Designing a helical minibinder against ribosomal silencing factor RsfS

The target is RsfS from Opitutae, a bacterial protein that keeps the two ribosomal subunits from joining. Its site spans a strand surface (including Ile78, Gly79, Trp88, Val90 and Asp92), a helical region around Tyr109 and Leu114, and a loop carrying Ser42, Ser43 and Val44.

Target sequence: MSEEKNILNDLGEVKEELKLIIEVLEDKKGNDIRIFDIREQSSVTDFVILVSAISEPHAKALKINLDKMIQEKGIPVIGNDNESSSGWMVLDAFNFMVHIQTTEMRSFYELEELWKDAVEVDFS

Starting binder, with 67 residues in two helices: SRLFLRRAIRLIREAERMEERLQDARDEAARSGDDARERFERFRRAAEEYIDILFYFAGQALERALQ

This is the structural model for those sequences.
Amino acid sequence: MSEEKNILNDLGEVKEELKLIIEVLEDKKGNDIRIFDIREQSSVTDFVILVSAISEPHAKALKINLDKMIQEKGIPVIGNDNESSSGWMVLDAFNFMVHIQTTEMRSFYELEELWKDAVEVDFS
Amino acid sequence: SRLFLRRAIRLIREAERMEERLQDARDEAARSGDDARERFERFRRAAEEYIDILFYFAGQALERALQ
Repeated sequence: MSEEKNILNDLGEVKEELKLIIEVLEDKKGNDIRIFDIREQSSVTDFVILVSAISEPHAKALKINLDKMIQEKGIPVIGNDNESSSGWMVLDAFNFMVHIQTTEMRSFYELEELWKDAVEVDFS
Repeated sequence: SRLFLRRAIRLIREAERMEERLQDARDEAARSGDDARERFERFRRAAEEYIDILFYFAGQALERALQ
């Protein structure tokens, strides 16, 4: 509890970037948003964000609007999985990896199982 | 370009760590009953796809590092 709280307090800039990501996803009606702090489990990224979309066009809309915000704010990105036809799109922005999945893909893969030992961030 | 090369190495290492977790889960399921097998299958589906994603982004990062 207190250790996790202190870690978040030390992440000022990253916390602001998380806020921007979540605001875009919520504004565009992304569902079931979950955030995992995986800094203790991974050296590749700090946070994984999962969001569900009701359809592939909706997932694409979430991705497009997220890309716009990323570009506008100058947040560095490694790459995008823009060619996915599976209903699962990924944005890798160094400190964050955002997984956008249709509800069907979210239920089928249950990606949360990979990070069940990680701290889940409650961002409201 | 050193940023992208370091990122690629970390993505590959993360994929390798996930592969190890997958093998450990497979071995555990082989020793256990039906419930462990079903939990393994859910984990396997997610882990295999995540590994593919990590390697894909590692390739992207390597490409950027060589530019």

All structures and outcomes here come from computation, and no affinity has been measured. Each variant is compared with the parent, the best design so far. Mutations are always in the binder, and target residues are marked as such.

We begin with Arg26→Glu, at a first-helix position with no lasting target contact. The variant ranks level with the parent. Glutamate also stays clear of the target, which probably explains why reversing the charge matters so little.

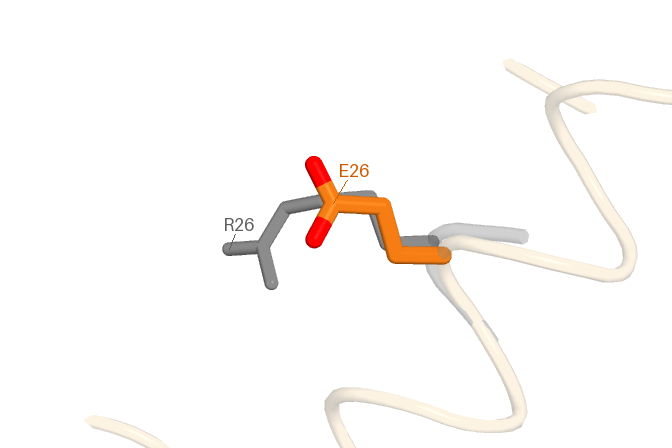
Arg26→Glu, with no target residue near enough to draw; close-ups show old side chains in gray, new ones in orange and target residues in blue. Here and below, any dashes link polar atoms that lie close in one sampled model; the text follows the consensus of the predictions, so the two can differ.

Phe43→Asp replaces a second-helix ring that rests against target Leu114. The modelled interface is essentially unchanged. Aspartate makes no lasting contact, and binder Arg21 loses its hydrogen bond to the target Leu114 backbone, while binder Gln60 gains contact with target Gly79. The ring appears dispensable.

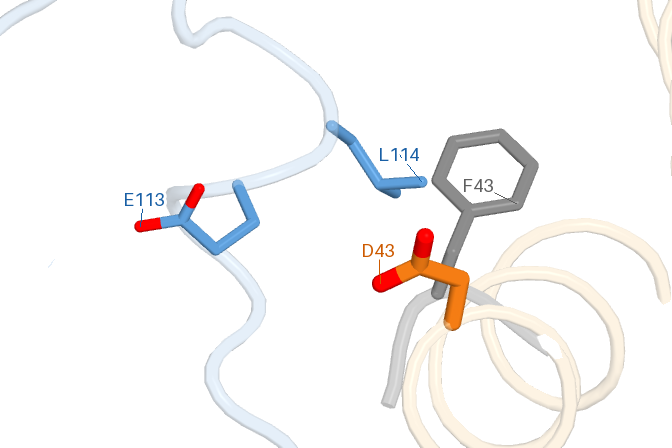
Phe43→Asp beside target Glu113 and Leu114.

Glu49→Gln alters a second-helix residue lying against target Trp88 and Tyr109. Predicted binding stays about the same. Glutamine, similar in size, touches the same rings, suggesting that the charge counts for little.

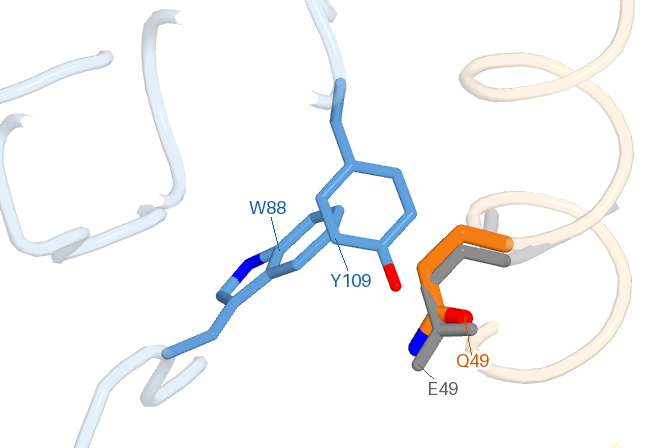
Glu49→Gln with target Trp88 and Tyr109.

Glu38→Ala shortens a second-helix side chain that has no regular partner on the target. The ranking holds steady. Alanine has no partner either, and a new contact between binder Phe4 and target Ile78 brings no evident benefit.

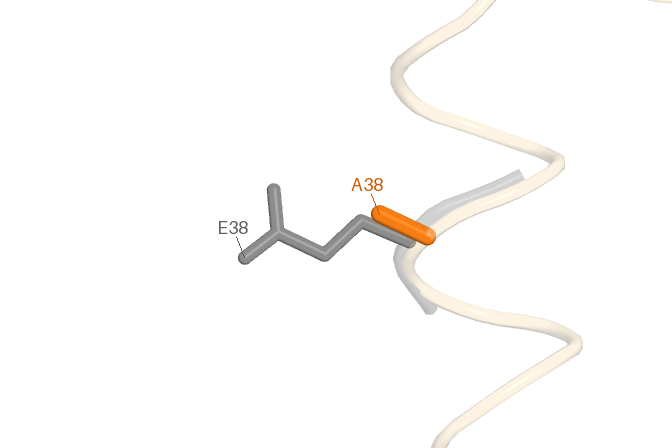
Glu38→Ala, with no target residue close enough to show.

Leu11→Tyr changes a first-helix residue that leans on target Val44. The modelled interface improves greatly, and this variant becomes the parent. Tyrosine keeps the Val44 contact and reaches target Asp92, both touching it and hydrogen-bonding to it. Binder Phe57 also gains contact with target Met97. A long aromatic side chain with a polar tip seems well suited to spanning a hydrophobic residue and a carboxylate.

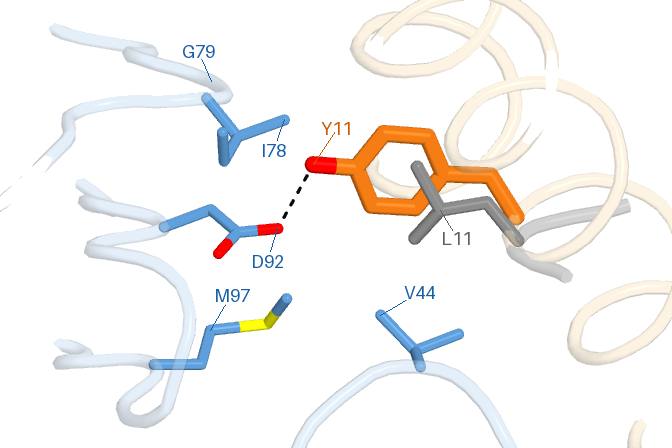
Leu11→Tyr among target Val44, Ile78, Gly79, Asp92 and Met97.

Glu49→Gly removes the side chain lying against target Trp88 and Tyr109. The mutation is predicted to stabilize the complex and is carried forward. Glycine only grazes those rings, but binder Ala46 gains a backbone-to-backbone hydrogen bond with target Tyr109, and the salt bridge to target Glu110 passes from binder Arg42 to Arg45. Glycine usually costs helix stability, but since glutamine changed nothing, the likely benefit is less bulk, letting the helix settle against the target.

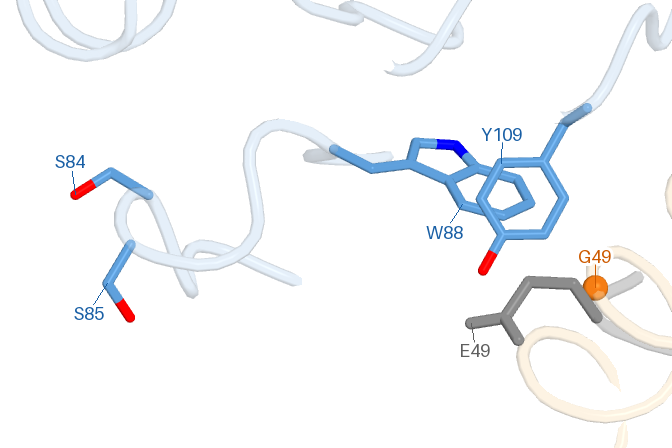
Glu49→Gly near target Ser84, Ser85, Trp88 and Tyr109.

The next variant combines Arg7→Leu, Ile53→Leu, Phe57→His and Arg64→Tyr. In the first helix, Arg7 forms a salt bridge with target Asp92 and hydrogen bonds to the backbone of target Val44 and Phe94. In the second, Ile53 touches target Trp88 and Val90, Phe57 covers the strands around target Gly79 and Val90, and Arg64 bonds to the backbone of target Val77 and Ile78.

By the model, this variant is far less likely to bind. The binder shifts position. Leu7 touches target Ile78 and Gly79, Leu53 keeps only Trp88, His57 touches and bonds to Asp81, and Tyr64 finds no partner. Binder Tyr11 also loses its Val44 contact and Asp92 bond. The grip on the strands seems disrupted, though no single mutation can be blamed.

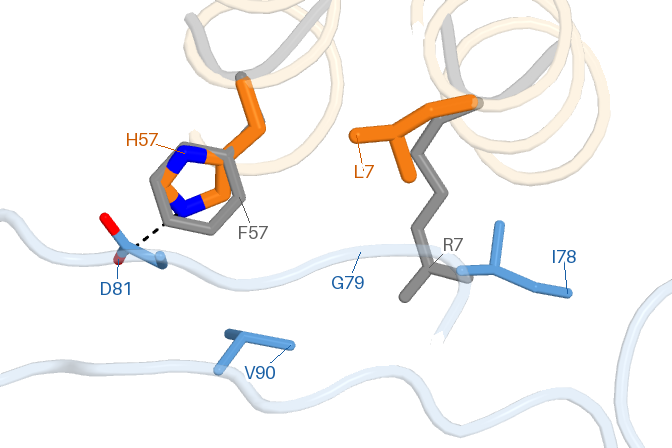
Phe57→His and Arg7→Leu with target Ile78, Gly79, Asp81 and Val90, the old binder laid onto the new pose.

Ser32→Leu changes a first-helix residue that lies off the interface. The variant ranks alongside the parent. Leucine also makes no lasting contact, and new contacts elsewhere, such as binder Tyr50 against target His99, leave the outcome unmoved.

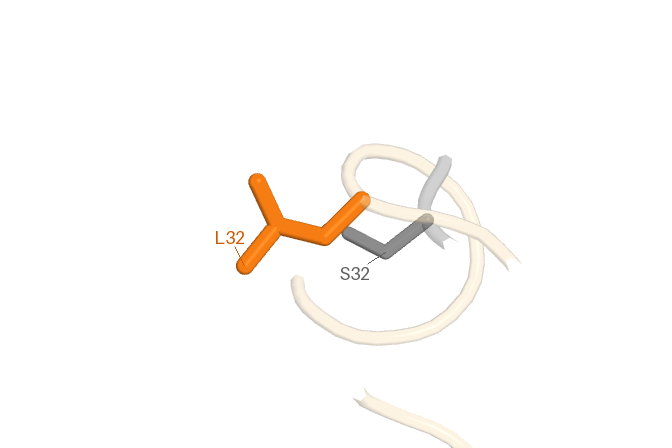
Ser32→Leu, with no target residue within drawing range.

Tyr11→His replaces the ring that touches target Val44 and Asp92 and hydrogen-bonds to the latter. This is predicted to weaken binding. Histidine keeps the Val44 contact and the hydrogen bond but otherwise no longer lies against Asp92, and binder Phe57 loses target Met97. The bond alone is apparently insufficient, and tyrosine's greater size and reach probably matter too.

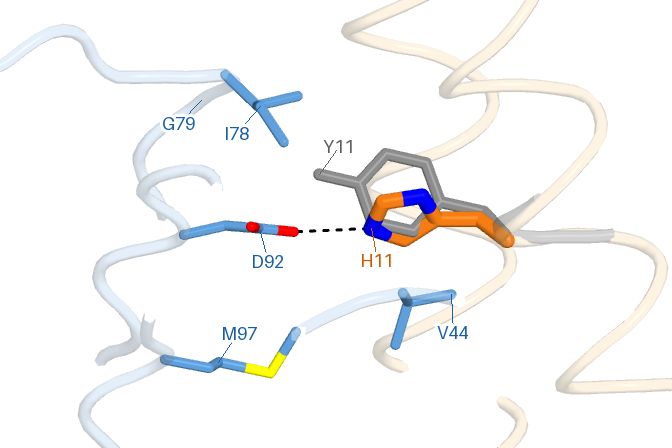
Tyr11→His among target Val44, Ile78, Gly79, Asp92 and Met97.

Leu3→Phe, Ile12→Val and Ser32→Leu in the first helix come together with Arg39→Glu in the second. None of the old residues has a lasting target contact in the parent. The variant ranks higher, and all four mutations pass into the new parent. Phe3 rests against target Ile78 and Phe94, Glu39 forms a salt bridge with target Lys116, and Val12 and Leu32 stay off the interface. Added hydrophobic contact and charge pairing are both plausible causes, but neither is tested separately.

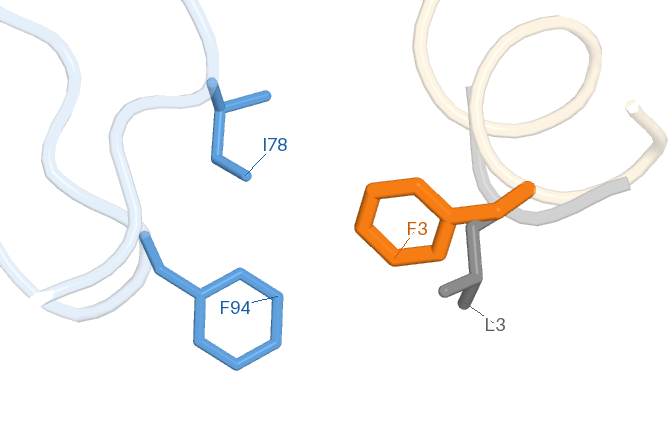
Leu3→Phe with target Ile78 and Phe94.

Arg10→Lys exchanges a first-helix residue that hydrogen-bonds to the backbone of target Ser43. The model sees no real difference. Lysine merely brushes target Ser43 and Val44, so that bond seems to contribute little.

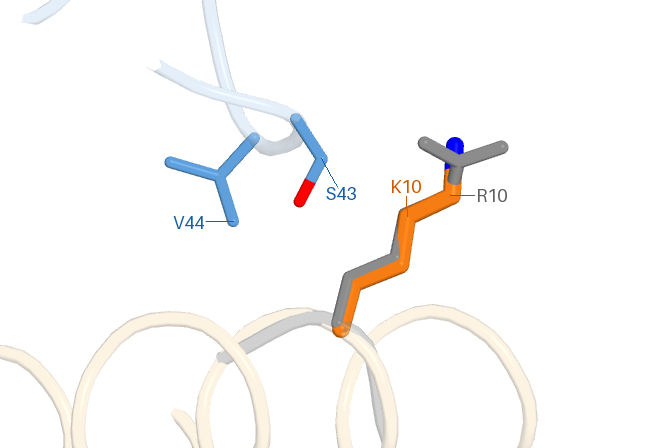
Arg10→Lys beside target Ser43 and Val44.

Another variant joins Tyr11→Leu, Ala46→Met, Tyr50→Thr and Gln60→Thr. Tyr11 links target Val44 and Asp92. Along the second helix, Ala46 nestles against target Leu111 and Leu114 and bonds to the Tyr109 backbone, Tyr50 touches target His99, Leu114 and Trp115, and Gln60 bonds to the target Asn80 backbone.

The modelled interface deteriorates sharply. Leu11 loses the Asp92 bond, Met46 adds contact with target Glu113 but loses its backbone bond, Thr50 retains only Leu114, and Thr60 hardly reaches the target. The salt bridge from binder Glu39 also disappears. Given the earlier comparison of leucine and tyrosine, position 11 probably contributes, while crowding at 46 and lost aromatic surface at 50 may add to the cost.

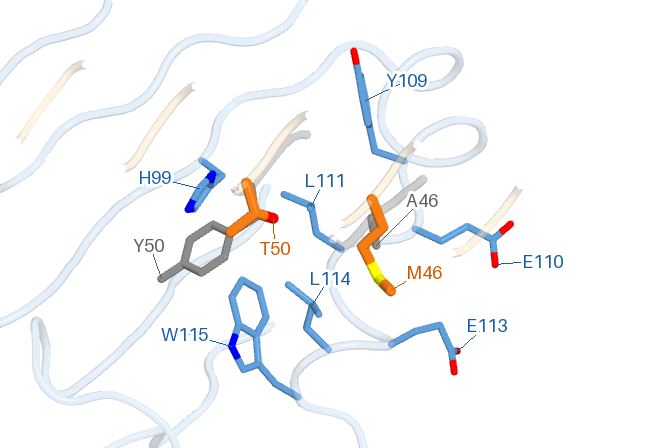
Ala46→Met and Tyr50→Thr with target His99, Tyr109, Leu111, Leu114 and Trp115 among the residues drawn.

Arg21→Ala trims a first-helix side chain that hydrogen-bonds to the target Leu114 backbone. Predicted binding is about the same. Alanine makes no lasting contact, so this bond looks optional, as the Phe43→Asp variant also suggested.

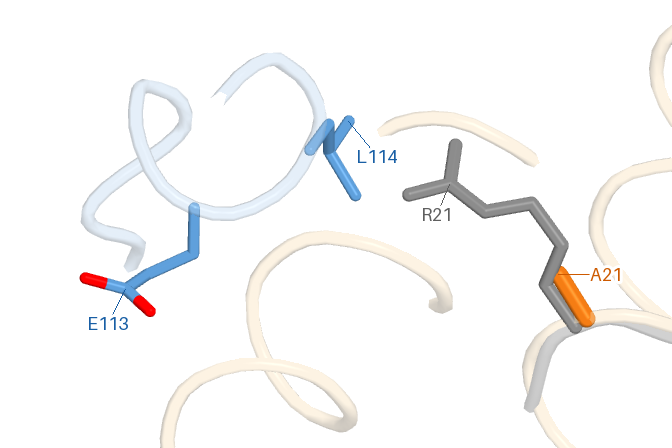
Arg21→Ala near target Glu113 and Leu114.

Phe57→Ser replaces the ring spread across target Gly79, Asn80, Asp81, Val90, Asp92 and Met97. The mutation is predicted to destabilize the complex severely. Serine just skims Met97, binder Phe3 loses target Ile78, and binder Gln60 loses its bond to target Asn80. Because glycine has no side chain, target Gly79 probably leaves a flat space that a ring can fill and a small polar residue cannot.

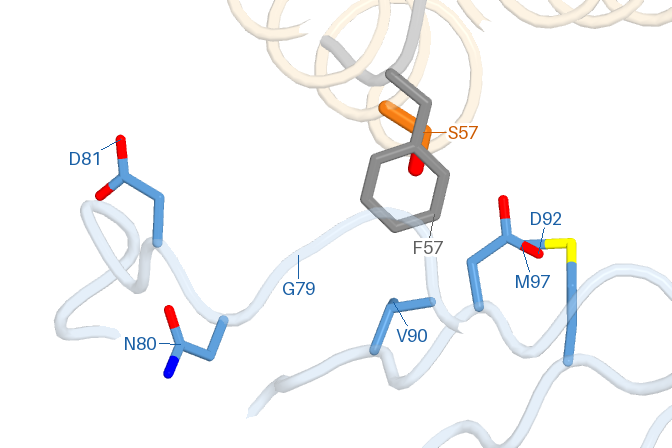
Phe57→Ser over target Gly79, Asn80, Asp81, Val90, Asp92 and Met97.

Arg45→Ile changes a second-helix residue that touches target Phe108, bonds to its backbone and forms a salt bridge with target Glu110. The variant ranks about even with the parent. Isoleucine lies against target Phe108 and Tyr109, perhaps offsetting the lost polar links. The backbone bond from binder Ala46 also goes, without evident cost.

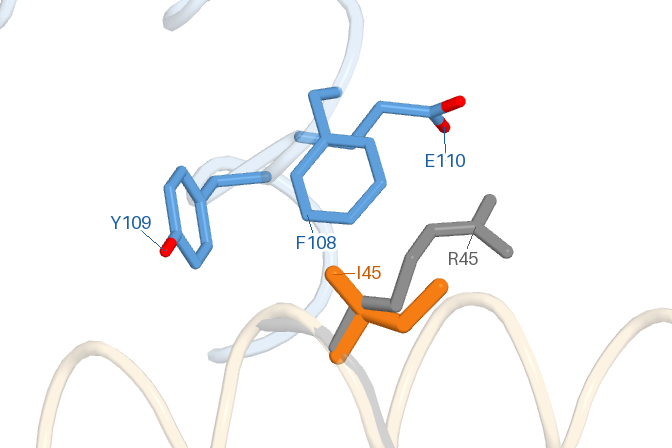
Arg45→Ile with target Phe108, Tyr109 and Glu110.

Arg45→Leu replaces that same partner of target Phe108 and Glu110. The modelled interface neither improves nor deteriorates appreciably. Leucine touches only Phe108, the contact shared by every residue tried here, so the salt bridge seems unnecessary.

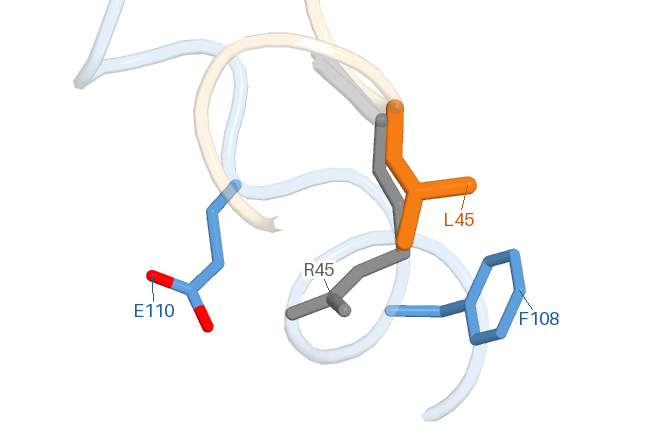
Arg45→Leu with target Phe108 and Glu110.

Arg7→Gln is next combined with Glu48→Asp, Tyr56→Leu and Glu63→Asp in the second helix. Arg7 touches target Ile78, bonds to the Val44 backbone and pairs with Asp92. Tyr56 touches target Asp81, and the glutamates have no regular partners. The ranking hardly moves. Gln7 keeps only Ile78, Leu56 still meets Asp81, and the aspartates stay off the interface. Binder Tyr11 gains contact with target Ile78, possibly compensating for the losses.

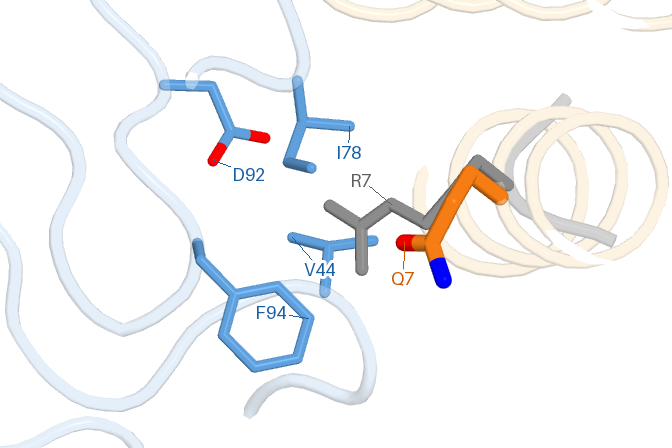
Arg7→Gln among target Val44, Ile78, Asp92 and Phe94.

Arg7→Gln alone isolates the change to this partner of target Val44, Ile78 and Asp92. By the model, the variant is about as likely to bind as the parent. Glutamine again keeps only Ile78, which binder Tyr11 also reaches. The salt bridge appears expendable, perhaps because Tyr11 still supplies a hydrogen bond to Asp92.

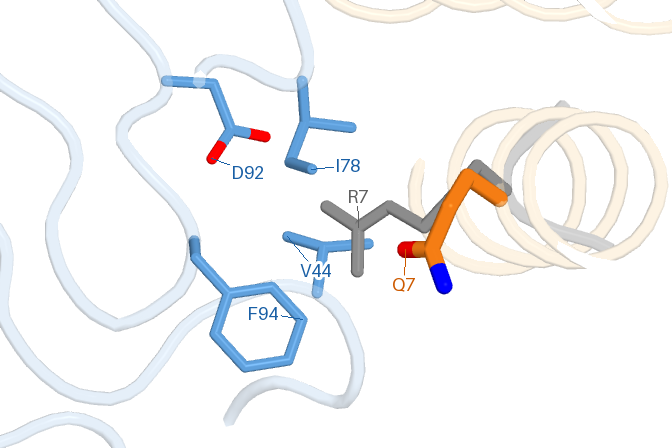
Arg7→Gln as a single mutation, with target Val44, Ile78, Asp92 and Phe94.

The best design overall carries Leu3→Phe, Leu11→Tyr, Ile12→Val, Ser32→Leu, Arg39→Glu and Glu49→Gly. It ranks far higher than the starting binder, and its interface is predicted with confidence.

Final sequence: SRFFLRRAIRYVREAERMEERLQDARDEAARLGDDAREEFERFRRAAEGYIDILFYFAGQALERALQ

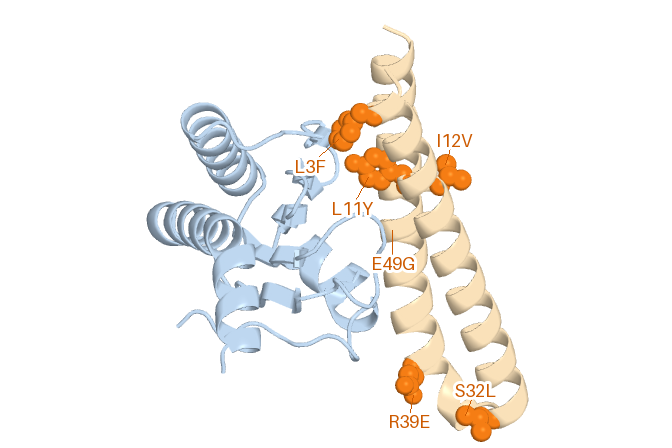
The final complex, with the target in pale blue, the binder in pale orange and side chains that differ from the start as orange spheres.

For this target, the predictions most clearly favor tyrosine at binder position 11, spanning target Val44 and Asp92, and phenylalanine at 57, covering the strands around target Gly79 and Val90. They also favor glycine at 49, facing target Trp88 and Tyr109. Evidence from combined mutations, which is less certain, supports hydrophobic Phe3 near target Ile78 and Phe94, acidic Glu39 opposite target Lys116, small Ala46 and aromatic Tyr50 beside target Leu114, and Ile53 against target Trp88 and Val90.

The arginines at binder positions 7, 10, 21 and 45 each tolerate the single replacements tried, as does Phe43. What the predictions disfavor is leucine or histidine at 11, a small polar residue at 57, and the longer glutamate or glutamine at 49.